Scientist: What is the target, and where does the binder sit?

Colleague: It is a rhodanese-like domain-containing protein from a Pseudobdellovibrionaceae bacterium. The site spans its N-terminal loop, the following helix, and a nearby strand and loops. Nothing here is measured in a lab: the structures are computed, and every outcome is a prediction model's judgment of the interface.

Scientist: The target sequence is MTSDFSLREIGGFQFENLIRNRIPFLLFNLGADTKGLFPSYHQGHLERQTIQGSQDEAVIKIREAAAPAEQAIVLLSQDGRSCELVATQLEEAGYTNVYWVKGGMNSLRQEITGG

The starting design, a 74-residue minibinder, is MKSIFSKKEKRKLLREILKKAKSWMEEHGITKDISYEELDELAYFIQEELAEEGFKNEAQVEIYGENIIRELLR

In silico complex, binder last:
């Protein structure tokens, strides 16, 4: 395997670490159902890190949140589709630290529940 | 030191850190059958190398550090 690191996709383990360790980031949720993903004390933190919106609202809403250019932004959709398009739009808007959950909430919930 | 890297620059730096971490493991006799204590030491080494190269954002360091560790232990 080549050493071609994914710079844009994250998996469930990385996502869990961000939440469990209180590492600052913004989640932009493209309509995924995030209820019950973590125990209450972590779920509340997740919810406080989350902006809800459609793919055409992402740049506007992240700008309205006054996120600096280097803000870690994680995109989440139900199945992982369209996240690359939104990430590219954010990068074109000047955000340099954008990722998405590979396979979306479907994969993330399966990974977190032991799947 | 540059605080914003292009994608090409990021990949180059991560590959350099991967090589340093491989060398560090070999020097310390650490194999892919790594203990939790050895994994903590490796993670700390990688995080310090990321910081020295200018990766300052906590989420970025966590994400890239895990990518490097998974490559090392694959």
């Amino acid at each position: 395997m080549t050493s071609d690191f994914s710079l844009r996709e994250i998996g469930g383990f990385q996502f869990e670490n961000l939440i469990r360790n209180r590492i600052p980031f913004l989640l932009f949720n493209l309509g995924a159902d995030t209820k019950g993903l973590f125990p209450s004390y972590h779920q509340g933190h997740l919810e406080r890190q989350t902006i809800q919106g459609s793919q055409d609202e992402a740049v506007i809403k992240i700008r309205e949140a006054a996120a600096p250019a280097e803000q870690a932004i994680v995109l989440l959709s139900q199945d992982g589709r369209s996240c690359e398009l939104v990430a590219t739009q954010l990068e074109e808007a000047g955000y340099t630290n954008v990722y998405w959950v590979k396979g979306g909430m479907n994969s993330l919930r399966q990974e977190i529940t032991g799947g | 030191m540059k605080s914003i890297f292009s994608k090409k620059e990021k990949r180059k730096l991560l590959r350099e850190i991967l090589k340093k971490a491989k060398s560090w493991m070999e020097e310390h006799g650490i194999t892919k059958d790594i203990s939790y204590e050895e994994l903590d030491e490796l993670a700390y080494f990688i995080q310090e190398e990321l910081a020295e190269e200018g990766f300052k954002n906590e989420a970025q360091v966590e994400i890239y550090g895990e990518n490097i560790i998974r490559e090392l232990l694959r």

What does the first step, R15F with A59I, do?

Colleague: It ranks far worse than the start. Binder R15 lay against target S3, while A59 only grazed target L18, I23, P24 and A72. Added bulk may crowd the interface, but with no reliable pose for the variant, neither substitution can be singled out.

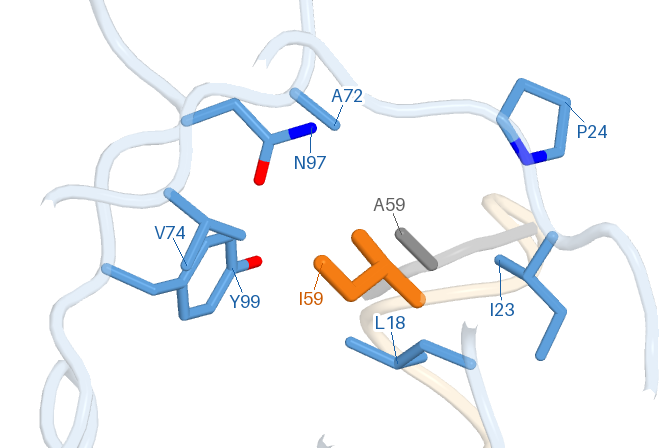
A59I near target L18, I23, P24 and A72, with the old side chain gray, the new one orange and target residues blue. The close-ups each come from a single predicted structure, whose polar contacts are dashed; the text follows the consensus of the predictions, so the two can differ.

Scientist: And R11Q with A43T?

Colleague: That ranks better and becomes the best design so far. Glutamine keeps arginine's hydrogen bond to the target F5 backbone and its contact with L7, and adds packing against D4 and F5. Binder Y64 gains a hydrogen bond to the target L7 backbone, though binder R15 leaves S3. Position 43 makes no lasting target contact, so glutamine's fit is the likelier cause, but it isn't isolated.

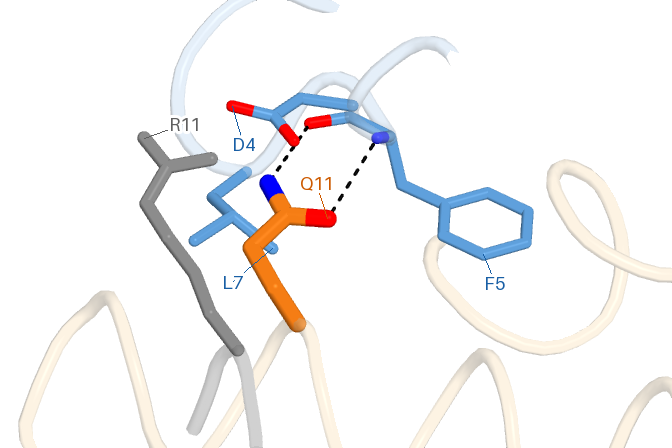
R11Q with target D4, F5 and L7.

Scientist: Building on that, K7F with I63L?

Colleague: The pair scores below the best design so far. Phenylalanine rests on target L7 and R8, and leucine keeps isoleucine's contacts with target I10, L18 and Y99. Binder Q11 loses its packing against D4 and F5, which may contribute, though other contacts form.

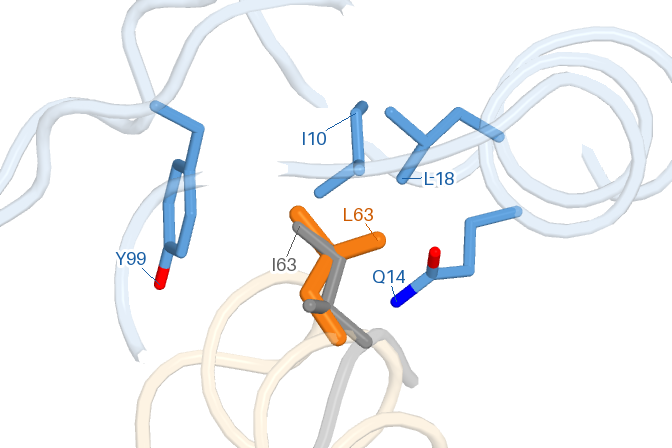
I63L among target I10, Q14, L18 and Y99.

Scientist: What about E66K?

Colleague: The ranking holds about level, so glutamate stays. Either side chain lies against target F13 and Q14, which suggests charge matters little here.

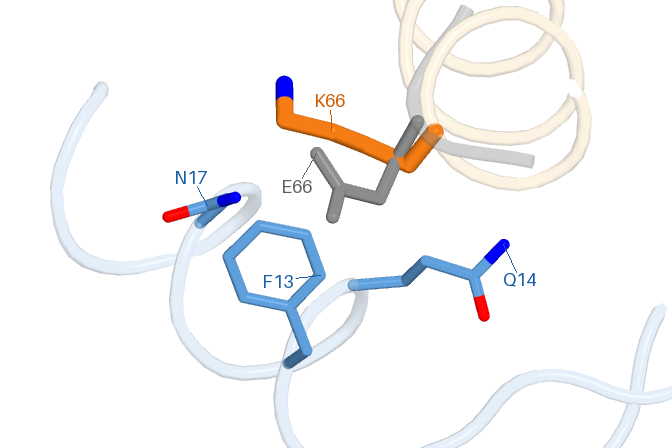
E66K beside target F13, Q14 and N17.

Scientist: And K7D?

Colleague: It scores above the best design so far and is carried forward. The binder's lysine held a positive charge close to target R8. Aspartate forms a salt bridge with that arginine and still touches target L7. Trading repulsion for attraction probably explains the gain.

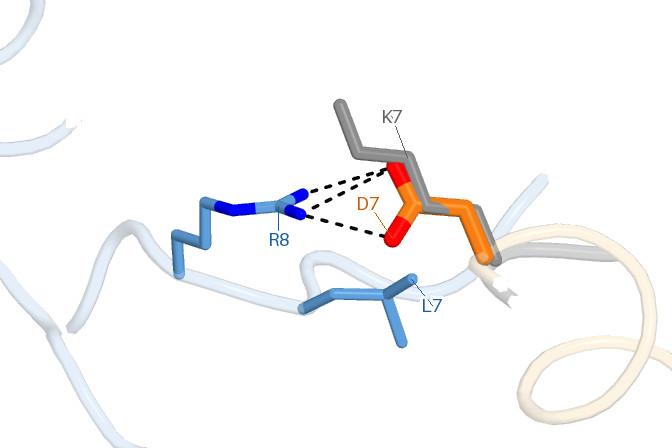
K7D with target L7 and R8.

Scientist: How does R15L with E66D fare?

Colleague: About even, and neither is kept. In the best design so far, binder R15 hydrogen-bonds to the target S3 backbone and lies on F5, which leucine merely brushes. Aspartate at 66 adds contact with target F13 and a hydrogen bond to N17. The changes may cancel, or both may be minor.

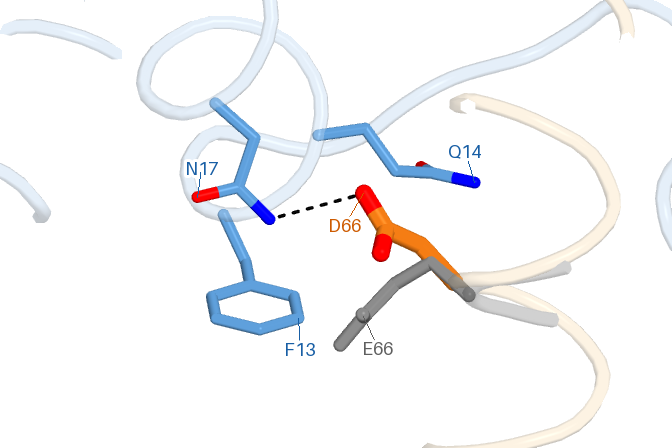
E66D beside target F13, Q14 and N17.

Scientist: R70E by itself?

Colleague: It ranks much the same and is set aside. Arginine only skims target F13, and glutamate finds no stable partner, so there is little to gain or lose.

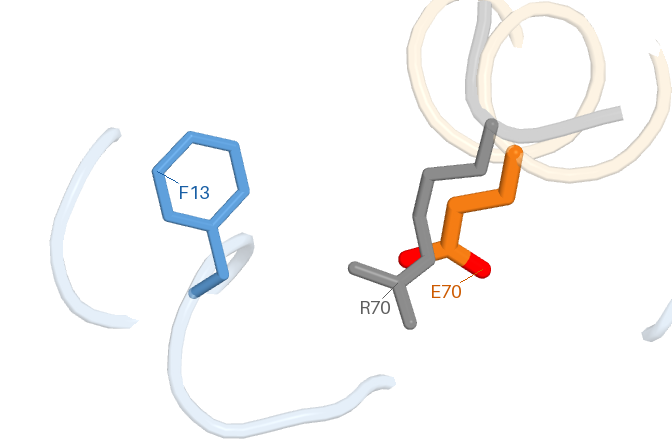
R70E near target F13.

Scientist: What happens with I63V and E71V?

Colleague: The design ranks far worse. Binder I63 sat among target I10, L18 and Y99, and E71 lay against target F5. Valine is shorter than either and less suited to a helix, so it might weaken packing or the binder's third helix. The predicted pose is too uncertain to say.

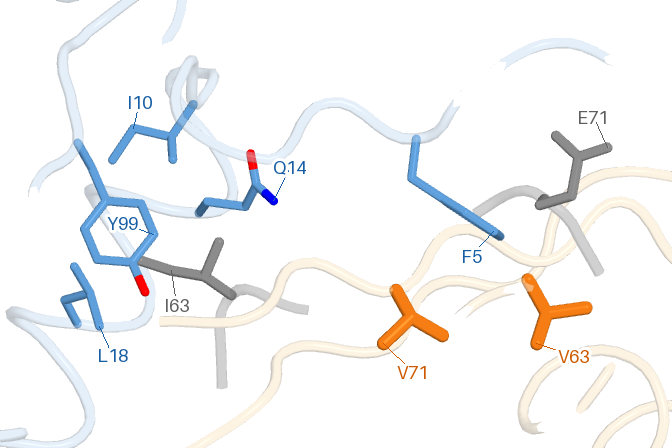
I63V and E71V, laid onto the earlier design's pose, with target F5, I10, Q14, L18 and Y99.

Scientist: And A59M with I63M?

Colleague: Together they score below the best design so far. M59 reaches target I10, L18, A72 and Y99, largely where I63 sat. M63 shifts toward target L7 and R8, giving up L18 and the backbone hydrogen bond to Q14, while binder Y64 leaves Y99. The long side chains may be competing for one hydrophobic patch.

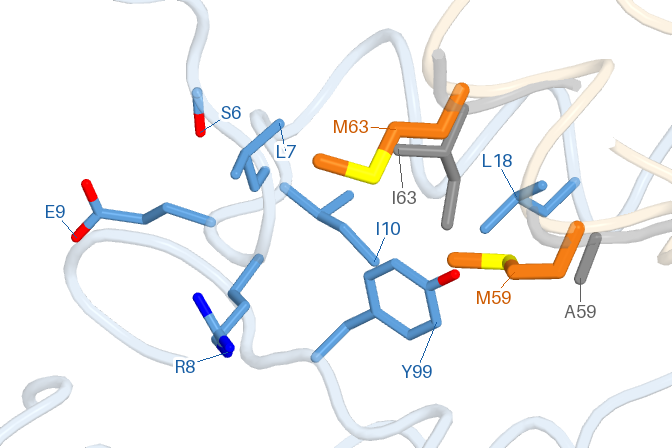
I63M and A59M with target L7, R8, I10, L18 and Y99.

Scientist: M1S with Q11I?

Colleague: No real change, and neither is adopted. Binder position 1 has no persistent target contact. Isoleucine at 11 touches only target L7, losing D4 and F5, and binder Y64 loses its hydrogen bond to the L7 backbone. The contacts don't explain why this costs so little.

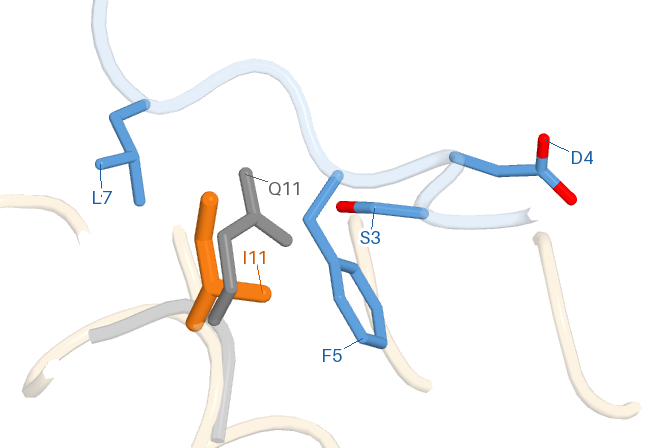
Q11I beside target S3, D4, F5 and L7.

Scientist: What about I63L again, with R15S?

Colleague: This step ranks about level and isn't kept. Serine loses the bond to target S3 and hardly reaches F5, while leucine preserves the contacts with target I10, L18, Y99 and Q14. Binder R15 looks dispensable and leucine tolerable. That hints at K7F behind the earlier drop, though the backgrounds differ.

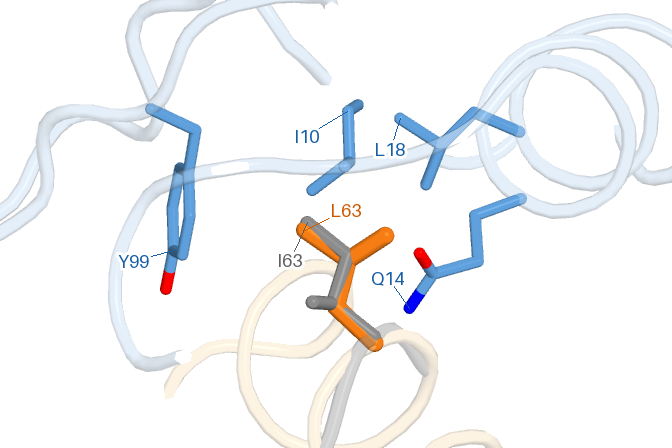
I63L among target I10, Q14, L18 and Y99.

Scientist: And E71L?

Colleague: It scores neither clearly above nor below, so E71 remains. Leucine lies against target F5 as glutamate did. The acid group seems unnecessary, and extra hydrophobicity brings no evident benefit.

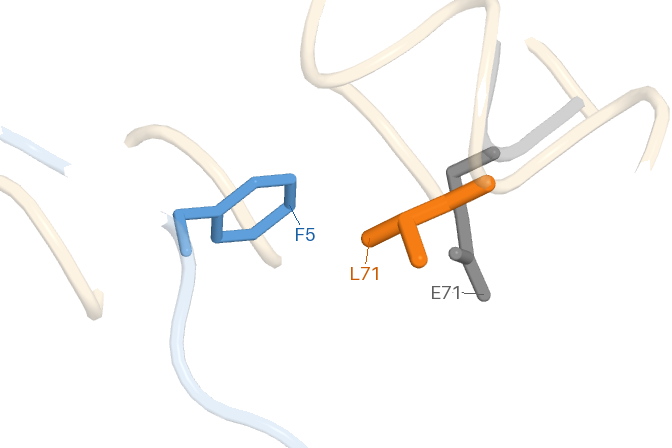
E71L beside target F5.

Scientist: How does Q11D do?

Colleague: It ranks worse. Aspartate retains the hydrogen bond to the target F5 backbone, but loses glutamine's packing and puts a negative charge near target D4. Since isoleucine shed much of that packing without a clear penalty, repulsion is the likelier cause.

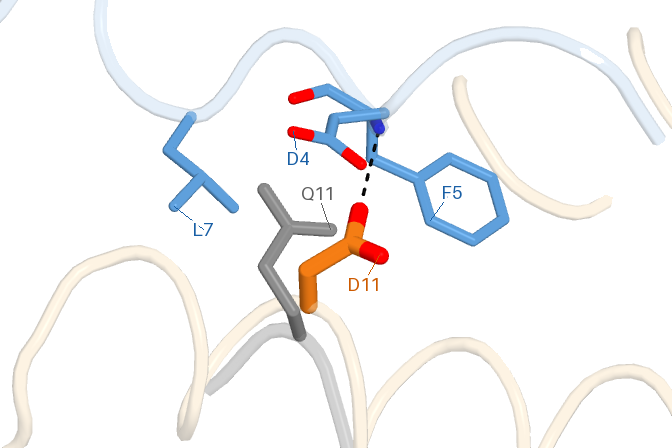
Q11D with target D4, F5 and L7.

Scientist: E66S together with R70E?

Colleague: The combination ranks better, making it the best design so far. Binder E66 touched target Q14; serine also meets F13 and hydrogen-bonds to N17. E70 now rests on F13 and hydrogen-bonds to Q14, and binder I69 joins it on F13, although I63 loses its backbone bond to Q14. R70E alone was neutral, as was a variant in which D66 bonded to N17. Perhaps a small, uncharged residue at 66 lets E70 settle in, but serine isn't tested alone.

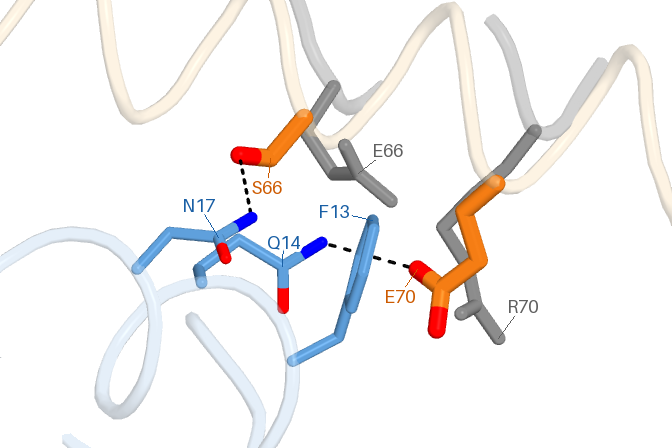
E66S and R70E with target F13, Q14 and N17.

Scientist: From there, L14F with R15Y?

Colleague: That scores far below the best design so far. Binder F14 reaches target L7 as well as F5, and Y15 trades S3 and F5 for T2. Binder D7 loses target L7, and Q11 loses its packing against D4 and F5. The rings may push the target's loop away from the first helix, though either could be responsible.

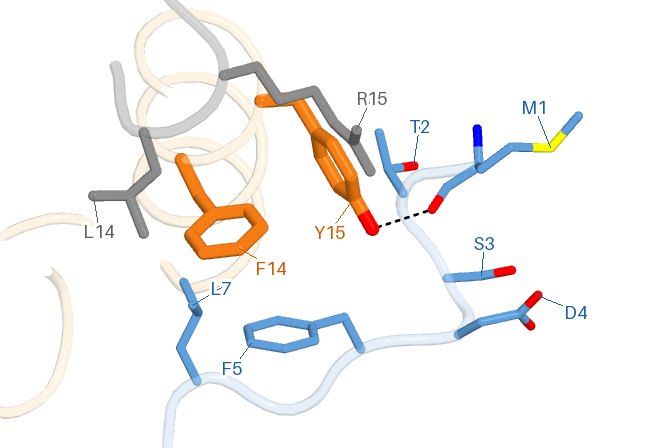
R15Y and L14F along target M1 to F5 and L7.

Scientist: And E58P with E62M?

Colleague: The ranking is essentially unchanged, so both glutamates stay. Proline at 58 nearly loses contact with target I23. Methionine at 62 covers target N17, L18, N21 and I23 as glutamate did, without the hydrogen bond to N21. Packing may matter more there than that bond.

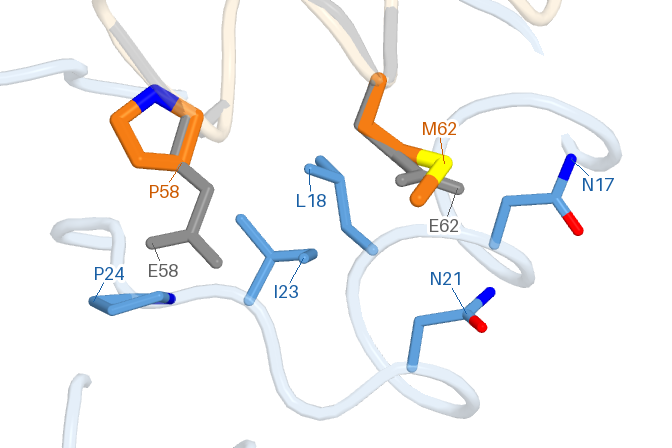
E58P and E62M with target N17, L18, N21, I23 and P24.

Scientist: Which design comes out best overall?

Colleague: The one carrying K7D, R11Q, A43T, E66S and R70E. It ranks far better than the start, with a confidently predicted interface.

Its sequence is MKSIFSDKEKQKLLREILKKAKSWMEEHGITKDISYEELDELTYFIQEELAEEGFKNEAQVEIYGSNIIEELLR

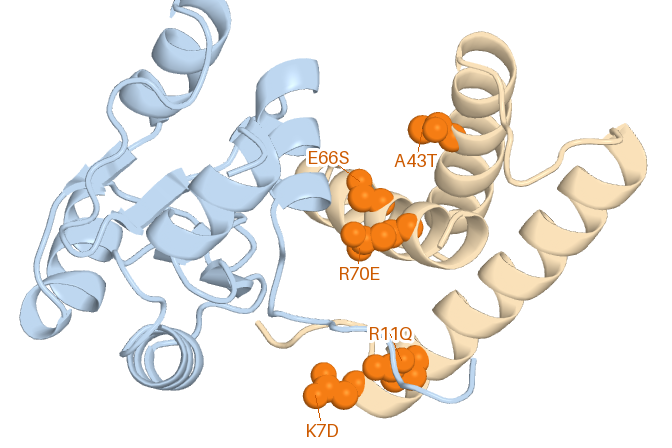
The whole final complex, with the target pale blue, the binder pale orange and side chains that differ from the start as orange spheres.

Scientist: So what does this target want from a binder?

Colleague: The predictions favor an acid at binder position 7, facing target R8, and an uncharged residue such as glutamine at 11, beside target D4. Binder L14, L18 and I68 supply aliphatic packing around target F5, while Y64 and N67 hydrogen-bond to the loop's backbone. Isoleucine or leucine at 63 suits the patch of target I10, L18 and Y99, with small A59 alongside. Serine at 66 paired with glutamate at 70 suits target F13, Q14 and N17. Binder positions 58, 62 and 71 allow some variety.

The predictions disfavor a positive charge at binder position 7 and aspartate at 11. They also count against aromatics at 14 and 15, extra bulk at 59, and valines at 63 and 71, though those substitutions appear only in pairs, so their individual costs remain uncertain.